Side-chain edits in a nanobody directed at small nuclear ribonucleoprotein G

The surface covered by the nanobody lay mainly on β-strands of small nuclear ribonucleoprotein G and extended onto adjoining loops. It mixed hydrophobic side chains with polar and charged ones. All structures and binding effects described here were predicted by computation, and none is an experimental result.

Target sequence: MSKVSAPELKKYMDKLLVVNVQGGRKVSGYLRGYDIFLNLVLDDAREENQVDKTPCGTVVIRGNSVTSMELTASR

Starting nanobody sequence: EVQLVESGGGLVKPGGSLRLSCAASGFTFSSNTMAWFRQAPGKEREFVSAIYESGRTEYADSVKGRFTISRDNAKNSLYLQMNSLRAEDTAVYYCAATDFYLNNLRPPHFYQYWGQGTLVTVSS

Structure prediction before any mutation:
């Protein structure tokens, strides 16, 4: 019941997301785009490690690697 | 193997017109957002115009009213009609495509496929 679909992604456009990826990693960034496979384009992206939020610039997250995502107000 | 091939560039006097074409293959053209970018010597690649799969268009402020983007899905072709050309329009013009739905079409790094460019020179 919980997978995000393409119509729901439209309302998340330009919002800051935290994306949980397979392997327990988290990436934050502003949602700038998506495609029909729900691959995501994140801008100003950062890997959300405990100590170091390493900047990654613009990244594409493969849709099949996403386990969950959430809106956030800040980093 | 996606291919984008631009044509129609050349030398034209200020105030003149040119029509650029971009022939596309290797993907479902009607499903993609298409764009034109340009790069003058010593400058970064800059957005010129884009057209969504829906036909909705966007233009850089510097070209609004002078350039018209269009697409022909039956011919897998993108066009740029350039009127009232100025010296500052001199650049290599690139065709670009993306599978992504984007609200902001201007950053070149959001585009996945690129042509090799066609040179437009506006000079007396």

Residues were numbered sequentially along each chain, not by an antibody scheme. The starting nanobody met the target through CDR3. Its F100 rested on target Y34, D35, N39, V41 and V60, while Y101 and N103 lay against target M13, and H109 and F110 against target T58. Each mutant was made from and compared with the current lead, initially this starting design.

The Y101E+L102I+N103Q change in CDR3 seemed to hurt predicted binding. Binder Y101 had covered target M13 and Y34 and formed a backbone hydrogen bond with Y34, N103 had hydrogen-bonded to target D14, and L102 had only grazed the surface. The mutant could not be placed reliably and was dropped. A carboxylate may have suited that patch poorly, but the edits were not separated.

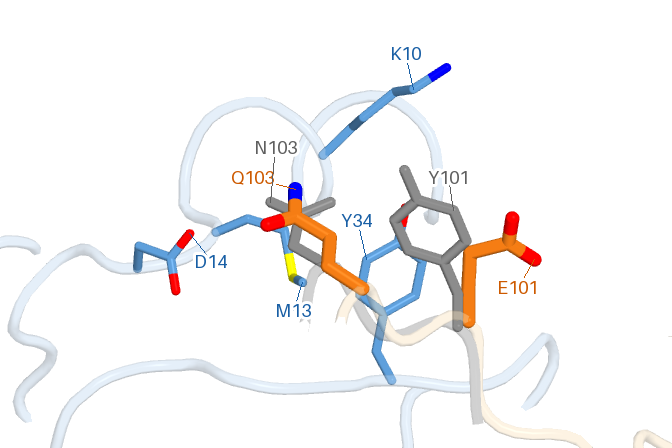
Binder edits Y101E+N103Q near target M13, D14 and Y34, with old side chains in gray, new ones in orange and target residues in blue. Dashes in these pictures mark polar contacts in a single prediction; the discussion ignores those that don't recur across predictions.

When introduced into the nanobody, F100N+F110I impaired modelled binding. Both phenylalanines had touched target V41, with F100 also reaching Y34 and V60, and F110 reaching R32 and T58. No dependable binding geometry emerged for the mutant. Smaller side chains probably left this partly hydrophobic surface less well covered, and the starting design was retained.

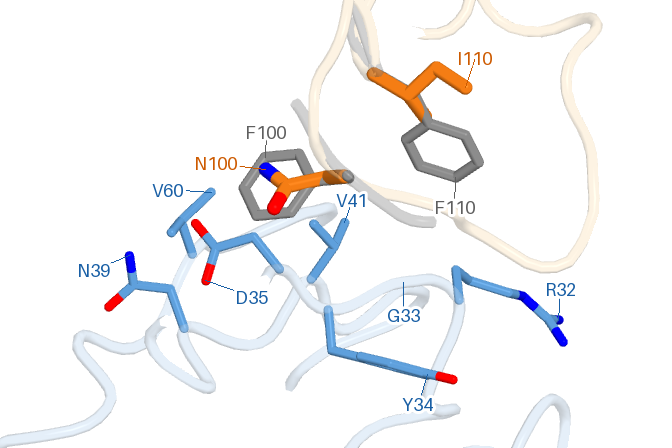
Binder edits F100N+F110I, superimposed on the earlier design's pose, with target R32, Y34, V41 and V60.

Weaker binding was computed for R56T+F100Y+L102P. Binder R56, in CDR2, had made no lasting target contact, whereas F100 was central and L102 brushed target M13, R32 and G33. Proline restricts the backbone and may have distorted CDR3, but the mutant's placement was uncertain and no single edit could be blamed. None was kept.

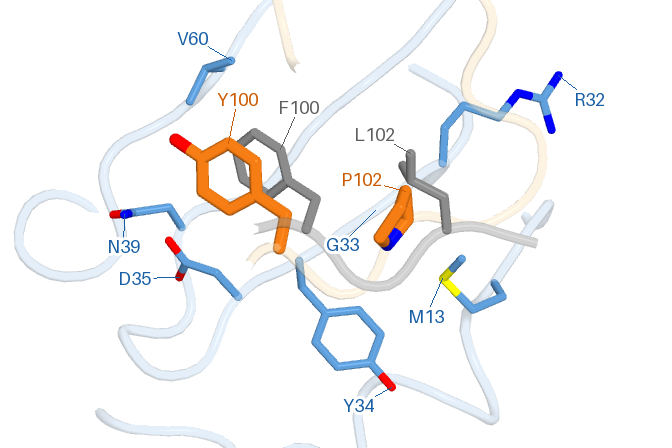
Binder edits F100Y+L102P beside target M13, R32, Y34 and D35.

Next to the current lead, the D99K+F100K+N103A mutant was predicted to bind worse. Binder D99 had only skirted target Y34 and D35, but the other edits removed the F100 ring and the amide that bonded to target D14. Either loss could have mattered, although the new contacts could not be assigned with confidence. The current lead stood.

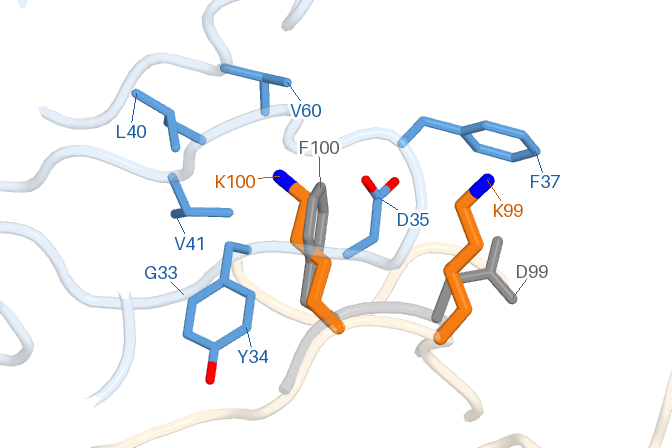
Binder edits D99K+F100K, superimposed on the earlier design's pose, with target Y34, D35, V41 and V60.

The single edit F110Y appeared to help predicted binding greatly. Phenylalanine had lain against target R32, V41 and T58. Tyrosine stayed on R32 and V41 and now reached target D43, forming a hydrogen bond with it, while the T58 contact came and went in later models. The added hydroxyl evidently offered the carboxylate a donor without sacrificing the ring. This mutant became the current lead.

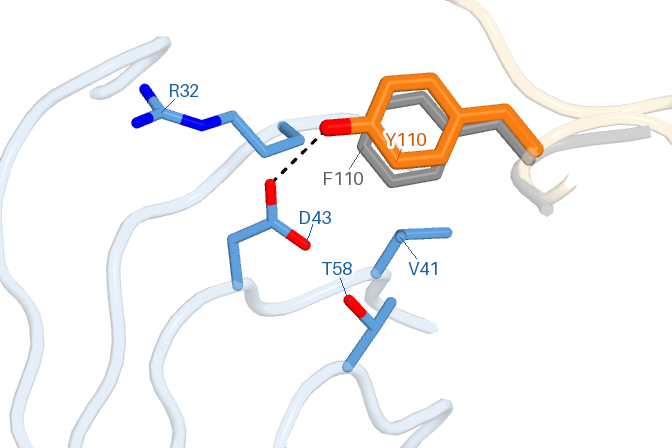
Binder edit F110Y among target R32, V41, D43 and T58.

The D99S+H109K change seemed to help in the model. Binder S99 remained as peripheral to target Y34 and D35 as the aspartate had been. At position 109, a histidine resting on target T58 gave way to a lysine that formed a salt bridge with target D43. This charge pairing was a plausible source of the gain, though removing an acid near target D35 could also have contributed. Both edits were carried forward.

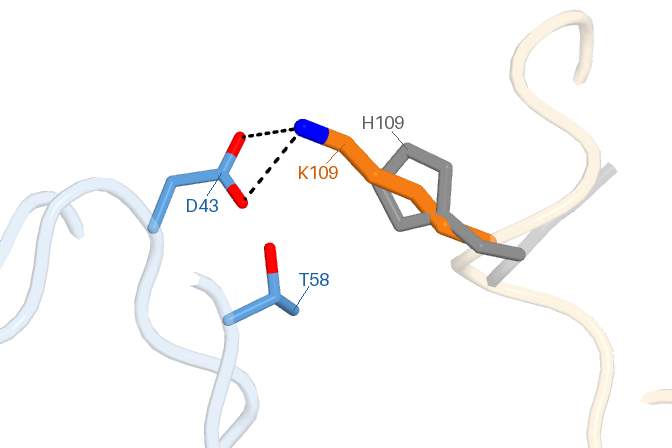
Binder edit H109K with target D43 and T58.

Introducing N103M impaired predicted binding. Methionine preserved the contact with target M13 but lost the hydrogen bond to target D14, having no side-chain donor. Greater hydrophobicity apparently did not compensate for that polar interaction, and N103 was retained.

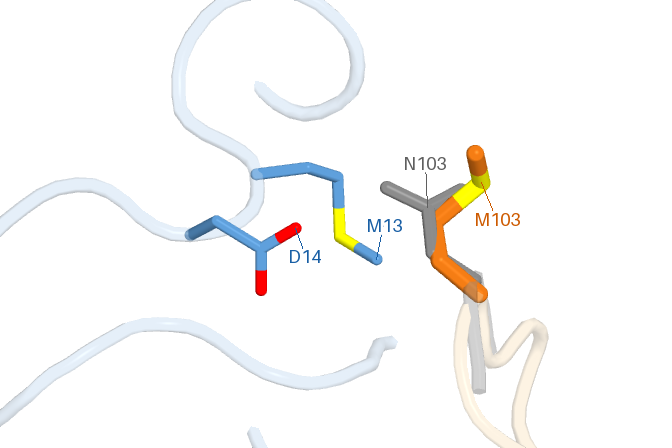
Binder edit N103M beside target M13 and D14.

For S99H+Y101M+Y110D, the computation gave much weaker binding and no trustworthy arrangement of the complex. Binder S99 had been marginal, but Y101 had covered target M13 and Y34, and Y110 had bonded to target D43. Losing both rings and placing an acid near D43 were likely liabilities, whose shares could not be resolved. The mutant was discarded.

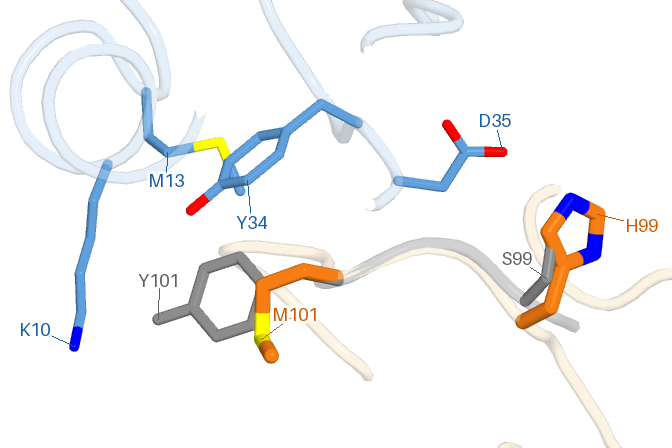
Binder edits S99H+Y101M near target M13, Y34 and D35.

Compared with the current lead, the Y101F mutant was expected to bind about equally well. Phenylalanine still lay on target Y34 and kept the backbone hydrogen bond to it, although contact with target M13 was absent in this model. The hydroxyl at binder position 101 therefore seemed dispensable. The current lead kept its tyrosine.

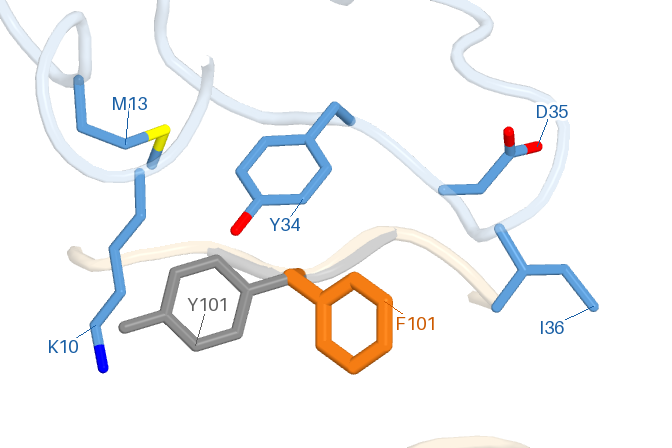
Binder edit Y101F with target K10, M13, Y34, D35 and I36.

The pair Y101T+Y110R appeared to hurt predicted binding severely and was not adopted. It removed the rings that had sat on target M13 and Y34 and on target R32, V41 and D43, and no reliable pose remained. Arginine could in principle have paired with D43, but might have been repelled by R32. Its effect could not be separated from that of the threonine.

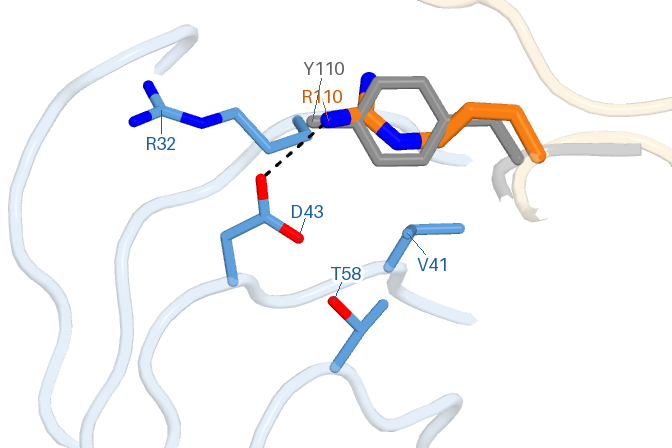
Binder edit Y110R among target R32, V41, D43 and T58.

The F100Y change seemed to do little to modelled binding. Tyrosine maintained contact with target Y34, D35 and V41, no longer touched N39 or V60, and gained no hydrogen bond. The site apparently accepted either ring, which suggested that the earlier R56T+F100Y+L102P result owed more to its other edits, although the background differed. F100 stayed in place.

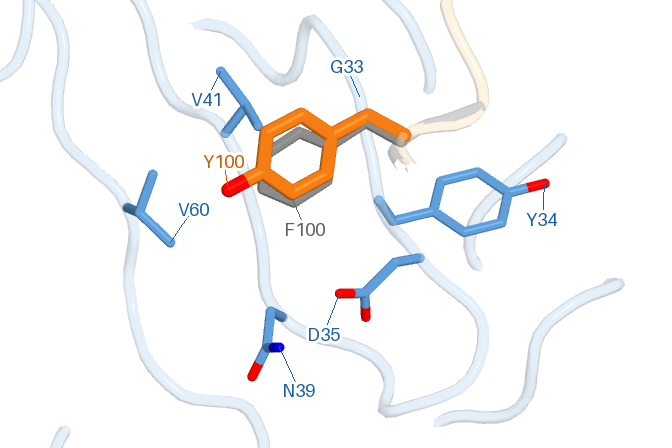
Binder edit F100Y with target Y34, D35, N39, V41 and V60.

When introduced alone, Y110T greatly impaired predicted binding, and the nanobody could no longer be positioned with confidence. Threonine also carries a hydroxyl, but was probably too short to cover target R32 and V41 or to reach D43 as tyrosine had. The edit was rejected.

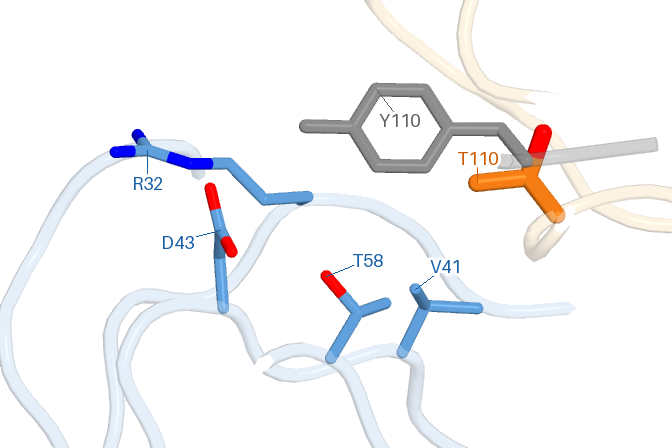
Binder edit Y110T near target R32, V41, D43 and T58.

Far weaker binding was computed for Y101V+Y110Q. Binder V101 lost target M13 but kept both its contact with target Y34 and the backbone hydrogen bond, which requires no particular side-chain group. Binder Q110 only skimmed target R32 and V41 and made no bond to D43. Both sites had thus lost contacts, and neither edit was kept.

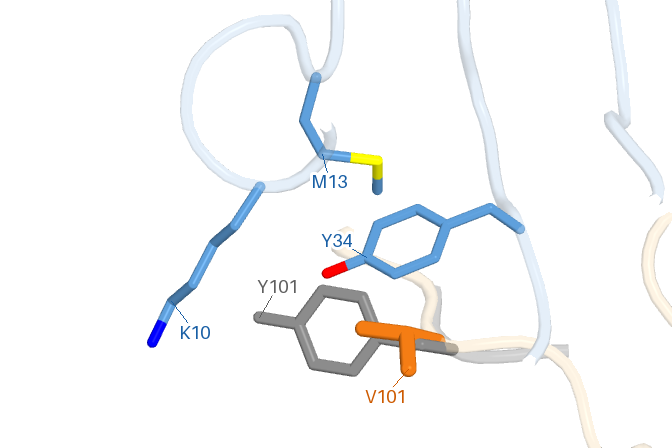
Binder edit Y101V beside target K10, M13 and Y34.

Relative to the current lead, the Y52R+E53D+Y101F mutant was predicted to bind better. Binder positions 52 and 53, in CDR2, had no persistent target contact before or after. F101 reproduced the tyrosine's contacts with target M13 and Y34, including the backbone hydrogen bond. The contacts therefore did not explain the gain, although the neutrality of Y101F alone hinted at an indirect contribution from CDR2. All three edits were carried forward.

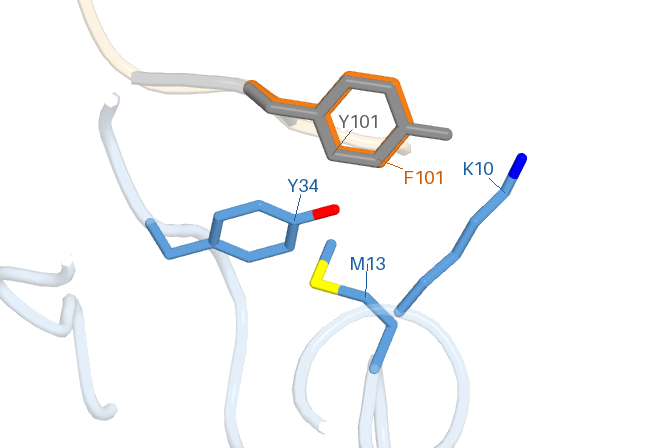
Binder edit Y101F with target K10, M13 and Y34.

On its own, Y110Q appeared very damaging to predicted binding. The close contact with target R32 and V41 dwindled to a light touch, and the hydrogen bond to target D43 disappeared. A flexible amide evidently could not replace a hydroxyl held on a rigid ring, and this edit might have sufficed to explain the Y101V+Y110Q result. Y110 was retained.

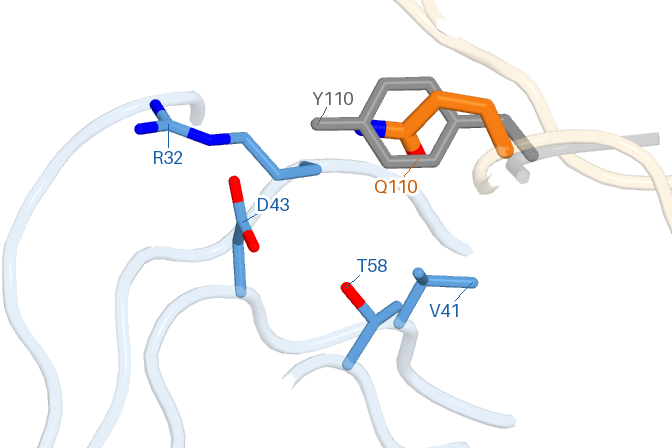
Binder edit Y110Q among target R32, V41, D43 and T58.

The F101D+K109N change seemed to hurt computed binding greatly. Binder D101 kept its contact and backbone bond with target Y34 and added another hydrogen bond to it, but left target M13. Binder N109 exchanged the salt bridge with target D43 for contact and a hydrogen bond with target T58, which binder Y110 now also touched. The new hydrogen bonds apparently did not offset the combined loss of a ring and a charge pair, and the mutant was set aside.

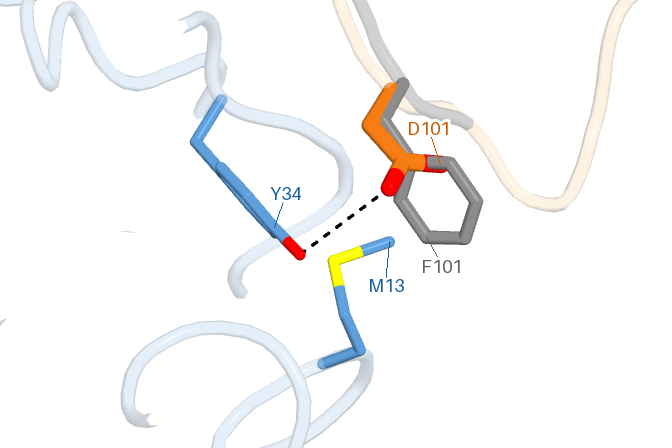
Binder edit F101D beside target M13 and Y34.

The best design overall carried Y52R+E53D+D99S+Y101F+H109K+F110Y. It was predicted to bind far better than the starting nanobody, and its interface was modelled with confidence.

Final nanobody sequence: EVQLVESGGGLVKPGGSLRLSCAASGFTFSSNTMAWFRQAPGKEREFVSAIRDSGRTEYADSVKGRFTISRDNAKNSLYLQMNSLRAEDTAVYYCAATSFFLNNLRPPKYYQYWGQGTLVTVSS

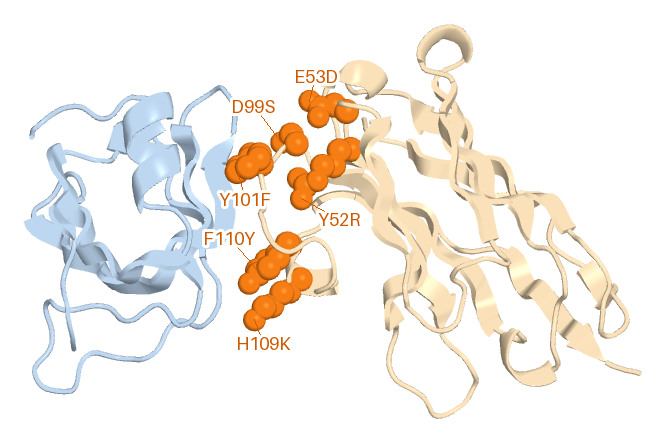
The whole final complex, with the target in pale blue, the binder in pale orange and the side chains that differ from the start as orange spheres.

Taken together, the predictions favored an interface carried by CDR3 positions 100, 101, 103, 109 and 110. The clearest preference was for tyrosine at 110, with its ring on target R32 and V41 and a hydrogen bond to target D43. Either phenylalanine or tyrosine served at 100, over target Y34, D35 and V41, and at 101, where the backbone paired with target Y34. Around these rings, the models favored asparagine at 103 as a partner for target D14 and, on evidence from combined edits only, lysine at 109 opposite target D43. The changes they disfavored were small or flexible polar residues at 110, loss of the hydrogen-bonding group at 103, and combinations that stripped the ring from 100 or 101.